Substitutions in a minibinder against an ATP phosphoribosyltransferase regulatory subunit

The target was the ATP phosphoribosyltransferase regulatory subunit from Bacillaceae.

Target sequence: MFLPAGSRDLTGRQLVNRVAIYEKFQSVVNLRNYQAIETPVIEYSTTFTNPYAGMTLKKMLKWFDEEGEIEVLRPDWTIAVARALANQQSNQQKWAYAGSVFKKDHAGVESHQAGIEIIRTPGLFGEYESLFTAVRFLRELGLQQYSIELGHTEIFETFISSLKLDEAAASQIRQAMHDKRKDEVYRLVKETGNEETAEAVAALADAFGGTAILDKFAGEWENNSKLLPVIQELQQLAAALEELGQDVIVDLGRVKQLPYYNGAMFRGFLADSGAECFSGGRYDELYEQFGGKMSAVGLAFDMDVLATALPAPEKQERICLLTDEKGLIAAEALRYKYPDAVVDVRTEATAENYDRVYKVVQSGEGYEVVEK

Starting binder sequence: SLLKEIRKNILDDMEQTAKDIKEQEKKVKKAEKEYKEDGGDESEKKLKKARRELKSLQKRYVYLNIRLLQVRKKM

In silico complex, binder last:
């Protein structure tokens, strides 16, 4: 009984929880006018590796088809949904999905996501609606101890774009910023010959905390026509989340996790484990590869993280109807007397625990249950 | 290793942030006393600002702890 590396069968609490979480997700998004979409698992690699999407082939599960094209297992839902929606003749704004993505990762090759994509989103509507949907969903799950992190791609990217670096150099600085290696960020930027920019970018590595940091940087950037509006946008999002009673953290040194993000970014972290239970952001330029312009915001939940975080589901009453073969038809009819219970029918006694056990016995011309 | 460097930086920042929180708590207590004694608009503004700064430091500590947990899991 062998599986390829990174593959596993799932049973027990983890699977039970993931099914329940998915059902709750569907209920929440259905009541908010999201429509379901499912894209194929198998896609062409160029859907994800093109300049607008910006993914690399290295970690994808891939093969050559008979025509010499590279096919992949879907590594990203947002790009796949964008491909599908680009050809739709629909006014539907809000879309929801659930299913696996596949990437070679030290944690495994298959992960389970549920997520939303909101297209044609004027102003901050997509950010508000996606975050409000996330808050509602997490509350319906009963999760209370989590924080919402806010960031924006334009802060770091504004400074880095002025340096006119090749992508390898920019990627190296992004990784150092992601790791909050302030001295390394300073060193790498200073090597480009611009010490003032090196100081400014390195300061972003410390620019995180509560929402008061937004007021500080609104003051520092009051005459910066590019960055002041970005800070004001974050102030609006943070204020809305605080109005809903949410714990908000700001990180102005946030760098884009996904190449196609071009605006606000947000994540949810579980307080007790530090695990990222959702992530999302604005991606206004992804649809341009299909000849159109379409503003968009997306948000995806890590269903595996959520399944781990939830307690076992509440236990229903478990009833056993014990019968011989002659009573099986009667037991089938009788089980529906217990519509709120888990009802098992067995022909042999077992050590398995039930809350109640009944025998199905012949009584006259019919059958009835008697408590064992 | 790089993960050990990142962890050390987080722990150092957490230690400094904890010191900053204690200092800011003292500033909040001072501002509370001043507002309680005079009740004016200026003392109220100082108190709100001090409390907002304390909350920001507390959120910084929460974020650092989240990052520490994530780094420890990779090790």
């Amino acid at each position: 009984m062998f599986l390829p590396a990174g593959s596993r069968d799932l049973t027990g609490r983890q699977l039970v929880n993931r099914v329940a979480i998915y059902e709750k997700f569907q209920s929440v998004v259905n009541l908010r006018n999201y429509q379901a979409i499912e894209t194929p698992v198998i896609e062409y690699s160029t859907t994800f590796t093109n300049p607008y999407a910006g993914m690399t082939l290295k970690k994808m599960l891939k093969w050559f088809d008979e025509e010499g094209e590279i096919e992949v297992l879907r590594p990203d839902w947002t790009i796949a949904v964008a491909r599908a929606l680009a050809n739709q003749q629909s006014n539907q704004q809000k879309w929801a999905y659930a299913g696996s993505v596949f990437k070679k990762d030290h944690a495994g090759v298959e992960s389970h996501q549920a997520g939303i994509e909101i297209i044609r989103t004027p102003g901050l509507f997509g950010e508000y609606e996606s975050l409000f949907t996330a808050v509602r969903f997490l509350r319906e799950l009963g999760l209370q101890q989590y924080s919402i992190e806010l960031g924006h791609t334009e802060i770091f990217e504004t400074f880095i774009s002025s340096l006119k670096l090749d992508e390898a150099a920019a990627s190296q600085i992004r990784q150092a910023m992601h790791d909050k290696r302030k001295d390394e960020v300073y060193r790498l930027v200073k090597e480009t010959g611009n010490e003032e920019t090196a100081e400014a970018v390195a300061a972003l590595a410390d620019a995180f905390g509560g929402t008061a940091i937004l007021d500080k940087f609104a003051g520092e950037w009051e005459n910066n026509s590019k960055l002041l509006p970005v800070i004001q946008e974050l102030q609006q999002l943070a204020a809305a989340l605080e109005e809903l009673g949410q714990d908000v953290i700001v990180d102005l040194g946030r760098v884009k996790q996904l190449p196609y993000y071009n605006g606000a970014m947000f994540r949810g972290f579980l307080a007790d484990s530090g695990a990222e239970c959702f992530s999302g952001g604005r991606y206004d330029e992804l649809y341009e590869q299909f000849g159109g312009k379409m503003s968009a915001v997306g948000l995806a939940f890590d269903m595996d993280v959520l399944a781990t975080a939830l307690p076992a589901p509440e236990k229903q009453e478990r009833i056993c109807l014990l019968t011989d073969e002659k009573g099986l038809i009667a037991a089938e009819a009788l089980r529906y007397k217990y519509p709120d219970a888990v009802v098992d029918v067995r022909t042999e006694a077992t050590a398995e625990n039930y809350d109640r056990v009944y025998k199905v016995v012949q009584s006259g011309e019919g059958y009835e249950v008697v408590e064992k | 290793s790089l993960l050990k460097e990142i962890r050390k930086n987080i722990l150092d920042d957490m230690e400094q942030t904890a010191k900053d929180i204690k200092e800011q708590e003292k500033k909040v207590k001072k501002a509370e006393k001043e507002y309680k004694e005079d009740g004016g608009d200026e003392s109220e503004k100082k108190l709100k600002k001090a409390r907002r700064e304390l909350k920001s430091l507390q959120k910084r500590y929460v974020y650092l702890n989240i990052r520490l947990l994530q780094v420890r899991k990779k090790m």

Every structure and every verdict on binding here came from computed predictions, not measurements.

The first mutant combined R60K and Q70N in the binder's second helix. Arg60 had formed a salt bridge with target Asp206, hydrogen-bonded to the backbone of Asp206 and Phe208, and rested against Phe208, while Gln70 had hydrogen-bonded to the backbone of target Gly274. Predicted affinity fell, so the starting design remained the reference, meaning the best design so far. Asn70 kept its bond, but Lys60 retained only the packing. The likelier cause was losing arginine's guanidinium group, which can engage several acceptors at once, although neither substitution was tested alone.

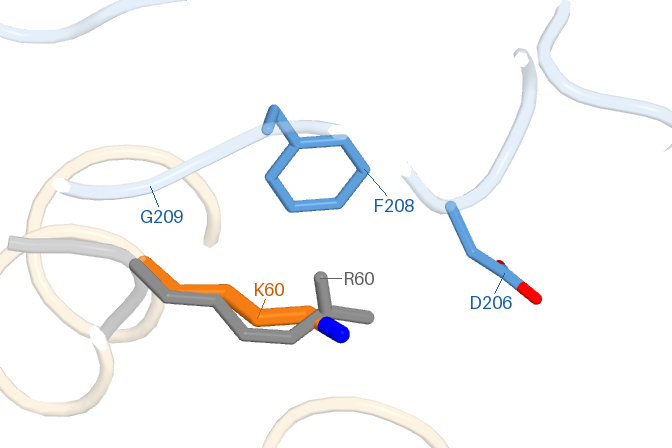
R60K beside target Asp206 and Phe208, with the old side chain gray, the new one orange and target residues blue. Throughout, dashed lines are the polar contacts of just the one model drawn; the text counts only contacts that most of the models share.

Y63F removed the hydroxyl from binder Tyr63, which had hydrogen-bonded to target Glu149 and Asp251 while lying against them, Phe208 and Ile249. The substitution was expected to reduce affinity. Phe63 preserved the packing without the hydrogen bonds, suggesting that the carboxylates beside this hydrophobic patch needed a donor.

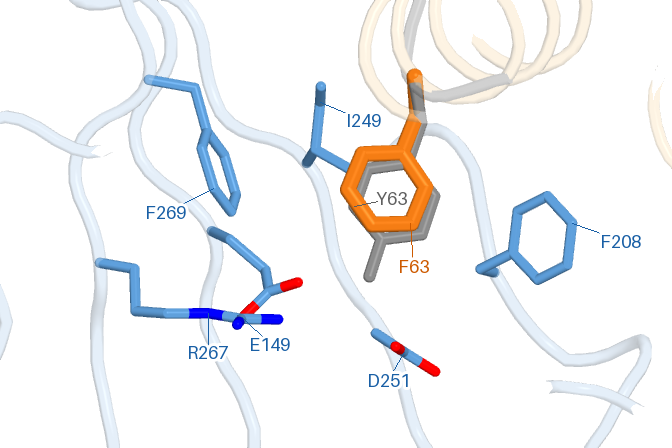
Y63F among target Glu149, Phe208, Ile249 and Asp251.

In the first helix, D13R replaced an aspartate that had sat close to another negative charge, target Asp206. Predicted affinity rose, and this mutant became the reference. Arg13 formed a salt bridge with Asp206 and hydrogen-bonded to the target backbone at Lys180 and Ala205. Turning repulsion into attraction probably explained the gain. Binder Arg67 also picked up a backbone bond to target His178 and came near target Arg267.

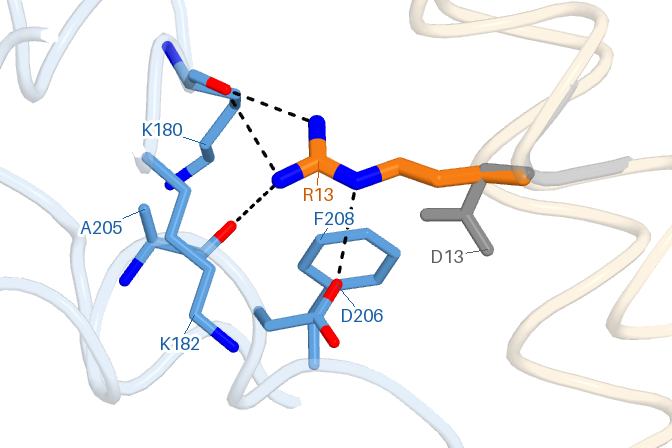
D13R with target Lys180, Ala205 and Asp206.

R67E reversed the charge of binder Arg67, which had touched target Lys180 and bonded to the His178 backbone, close to the positive Arg267. Predicted affinity fell sharply. Glu67 found no stable partner on the target. Arginine's reach and backbone bond apparently outweighed any cost of a neighboring like charge.

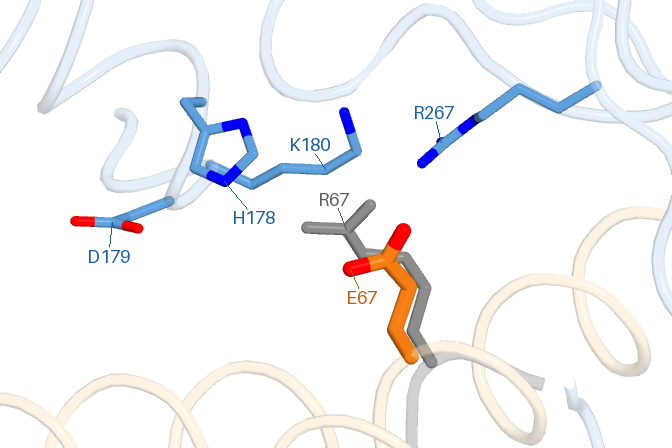
R67E near target His178, Lys180 and Arg267.

R13Y put an aromatic ring in place of the binder arginine that had engaged target Lys180, Ala205 and Asp206. This was expected to hurt binding. Tyr13 leaned against target Phe208, and binder Asn9 gained a bond to the backbone of target Lys180, but these seemed poor compensation for arginine's salt bridge and hydrogen bonds.

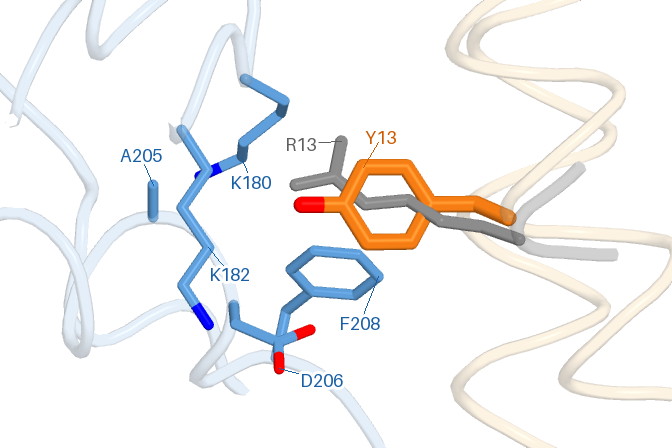
R13Y with target Lys180, Asp206 and Phe208.

Toward the end of the second helix, L69M exchanged a leucine that had lain against the target loop residues Ser273 and Gly274. Predicted affinity was essentially unchanged, and the reference kept leucine. Met69 held the same contacts and also reached target Asp272. The loop seemed to accept either nonpolar side chain without rewarding the extra reach.

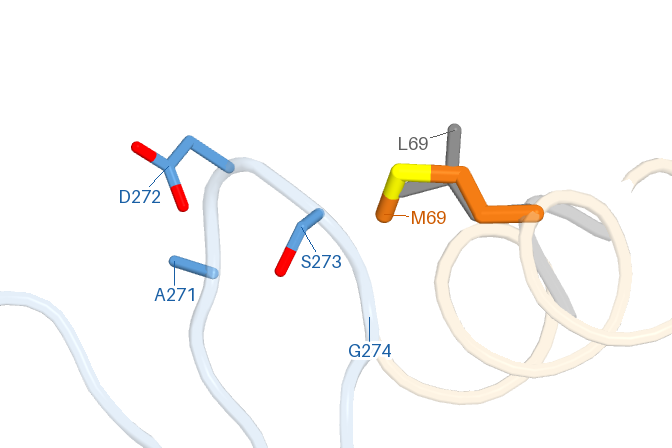
L69M alongside target Asp272, Ser273 and Gly274.

Next door, Q70F replaced the binder glutamine that had bonded to the backbone of target Gly274. The mutant was expected to reduce affinity greatly. Phe70 made no lasting contact, and binder Leu69 lost its hold on target Ser273 and Gly274, though binder Ile6 now touched target Arg181. A bulky ring unable to form that hydrogen bond may have pushed this end of the helix off the loop.

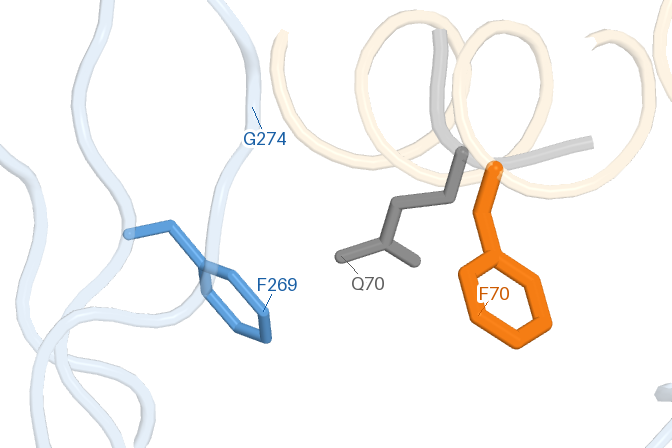
Q70F near target Phe269 and Gly274.

L2V and Y63M were made together. Binder Leu2 had touched target Arg181, and Tyr63 had joined packing around target Phe208 and Ile249 with bonds to Glu149 and Asp251. A large fall in predicted affinity followed. Val2 still touched Arg181, whereas Met63 contacted target Phe208, Gly209 and Ile249 but neither acidic residue. Contacts shifted elsewhere too, with binder Arg13 and Arg67 losing backbone bonds. Given Y63F, removing tyrosine was the more plausible cause, but L2V could not be excluded.

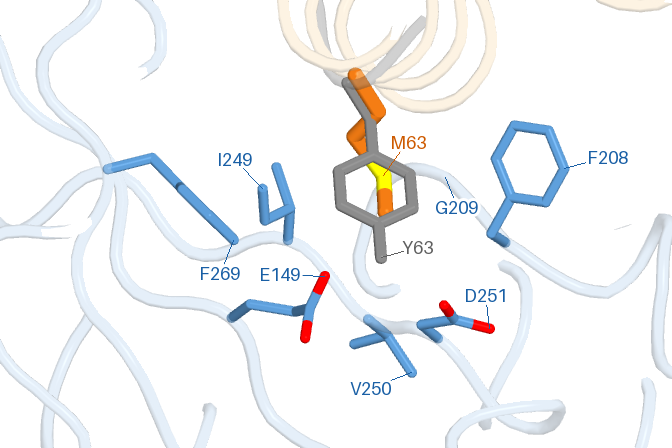
Y63M among target Glu149, Phe208, Ile249 and Asp251.

I6K introduced a positive charge where binder Ile6 had nestled against target Asp179. Predicted affinity fell. Lys6 only grazed the aspartate and formed no salt bridge, while binder Leu2 and Arg67 lost their packing against target Arg181 and Lys180, respectively. Isoleucine's shape probably helped seat this region in a way that a flexible, charged side chain could not.

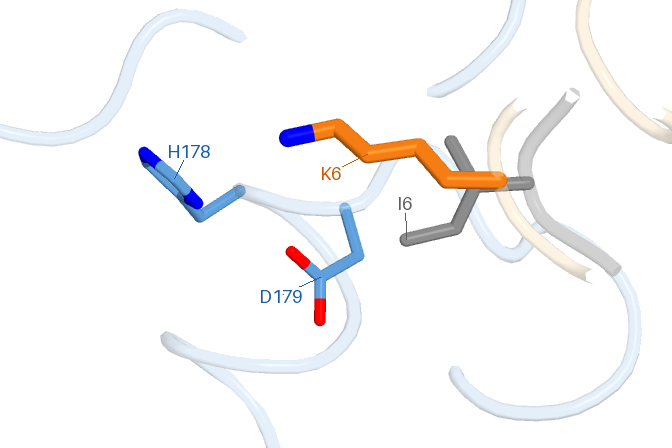
I6K beside target His178 and Asp179.

Another mutant paired R13E with K59R. Binder Arg13 had formed a salt bridge with target Asp206 and bonded to nearby backbone, and Lys59 had lain against target Gly210 and made a salt bridge with Asp247. Together they were expected to hurt binding. Arg59 kept those contacts and added target Ile249, but Glu13 lost its bonds and faced Asp206 with a like charge. Binder Arg67 also let go of target His178. Renewed repulsion at position 13 fitted the earlier results, though the effect of K59R alone was unknown.

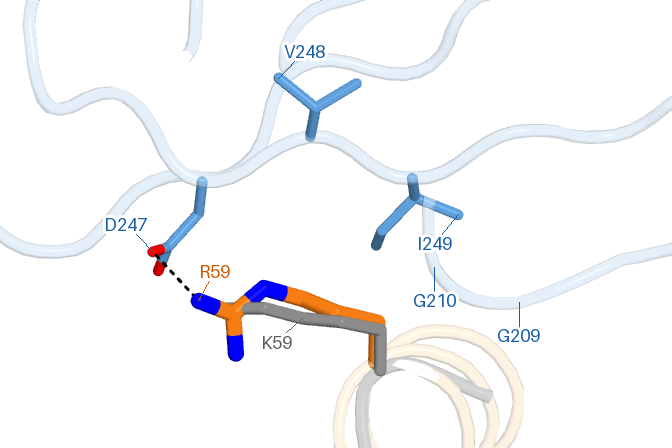
K59R with target Gly210, Asp247 and Ile249.

A18V and R52K changed both helices. Binder Ala18 had no persistent target contact, while Arg52 had hydrogen-bonded to target Thr211, packed against it and Ala212, and formed a salt bridge with Asp215. The pair was expected to enhance affinity, and both were carried into the reference. Val18 likewise made no steady contact, and Lys52 kept the packing and salt bridge without the hydrogen bonds. The contacts did not explain the gain, and neither substitution could be credited alone.

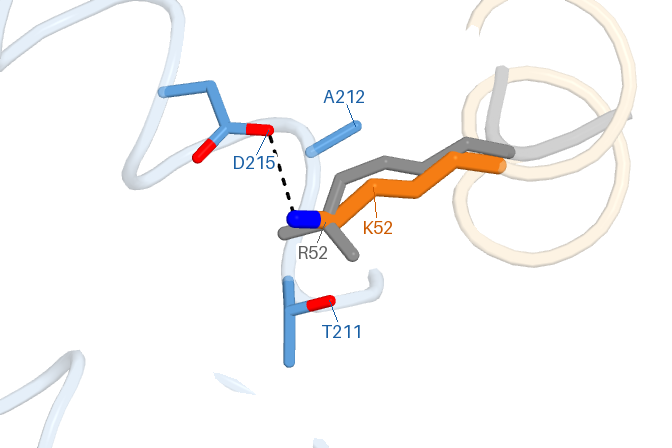
R52K beside target Thr211, Ala212 and Asp215.

K52L and L69E then replaced the binder lysine paired with target Asp215 and the leucine resting on target Ser273 and Gly274. Predicted affinity fell steeply. Leu52 merely brushed target Ala212, Glu69 scarcely reached Ser273, and binder Val62 lost contact with target Ile249. Removing a salt bridge and placing a charge at a packing position could each have contributed.

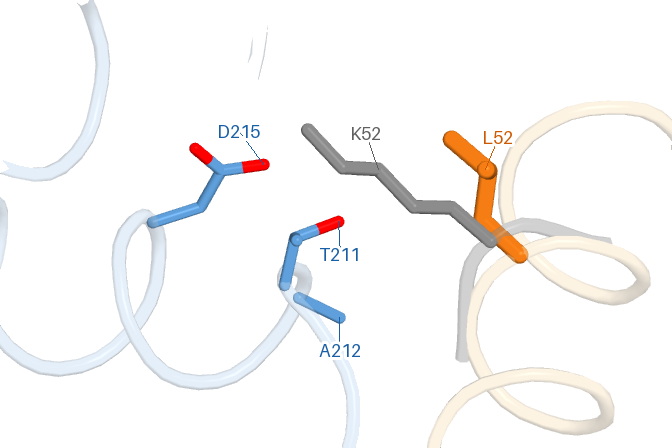
K52L with target Thr211, Ala212 and Asp215.

K59M removed the charge from binder Lys59, which had run along target Gly209 and Gly210 and formed a salt bridge with Asp247. The substitution was expected to help binding, and the mutant became the reference. Met59 packed against target Gly210, Asp247 and Ile249, while binder Lys55 took over the salt bridge. Binder Ser56 gained a backbone bond to target Ala212, although Val62 lost contact with Ile249. Methionine probably offered better nonpolar packing at little cost, because a neighbor supplied the charge.

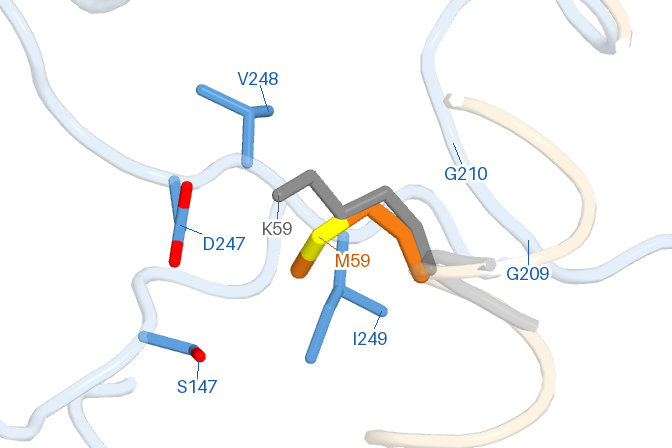
K59M among target Gly210, Asp247 and Ile249.

Q70V put a small, branched side chain in place of the glutamine bonded to the backbone of target Gly274. Predicted affinity held about level, and the reference kept glutamine. Val70 made only glancing contact with Gly274, and binder Leu69 no longer touched that glycine. The hydrogen bond therefore looked dispensable, pointing to bulk as the likelier problem with Q70F.

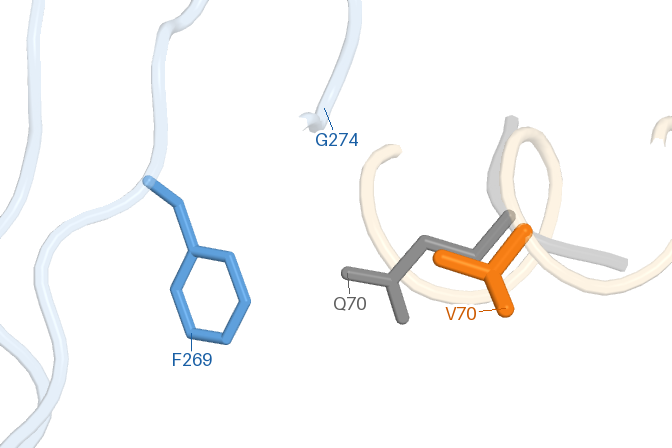
Q70V near target Phe269 and Gly274.

The best design overall carried D13R, A18V, R52K and K59M. Its predicted affinity was far above that of the starting binder, and its interface was modelled with confidence.

Final binder sequence: SLLKEIRKNILDRMEQTVKDIKEQEKKVKKAEKEYKEDGGDESEKKLKKARKELKSLQMRYVYLNIRLLQVRKKM

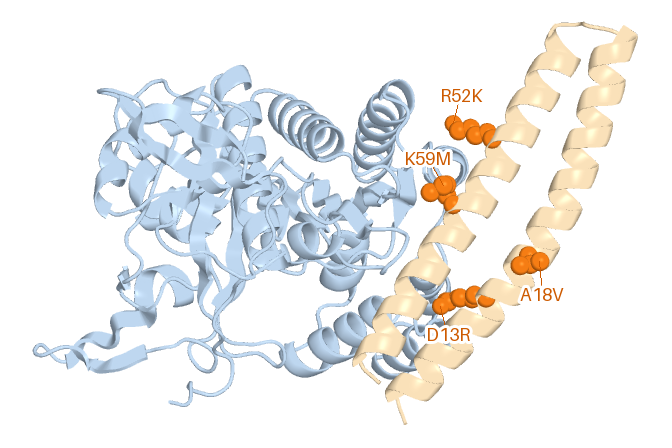
The final complex, with the target pale blue, the binder pale orange and side chains that differ from the start as orange spheres.

Taken together, the predictions favored a binder that met the target's acidic residues and exposed loop backbone with hydrogen-bond donors and positive charge. On the second helix, that meant tyrosine at 63, with its ring against target Phe208 and Ile249 and its hydroxyl at Glu149 and Asp251, and arginine at 67 to reach the target's His178 backbone. On the first helix, it meant arginine at 13, facing target Asp206. Paired substitutions also suggested, less firmly, keeping arginine at 60 and a positive side chain at 52 near target Asp215.

Nonpolar packing was favored at binder Ile6 and at Met59, with Lys55 available to pair with target Asp247, so a nearby target acid did not always call for a positive residue. Binder position 69 accepted leucine or methionine, and position 70 glutamine or valine. The predictions argued against acidic residues at 13 or 67, lysine at 6, a bulky ring at 70 and loss of the Tyr63 hydroxyl, and possibly against a negative charge at 69.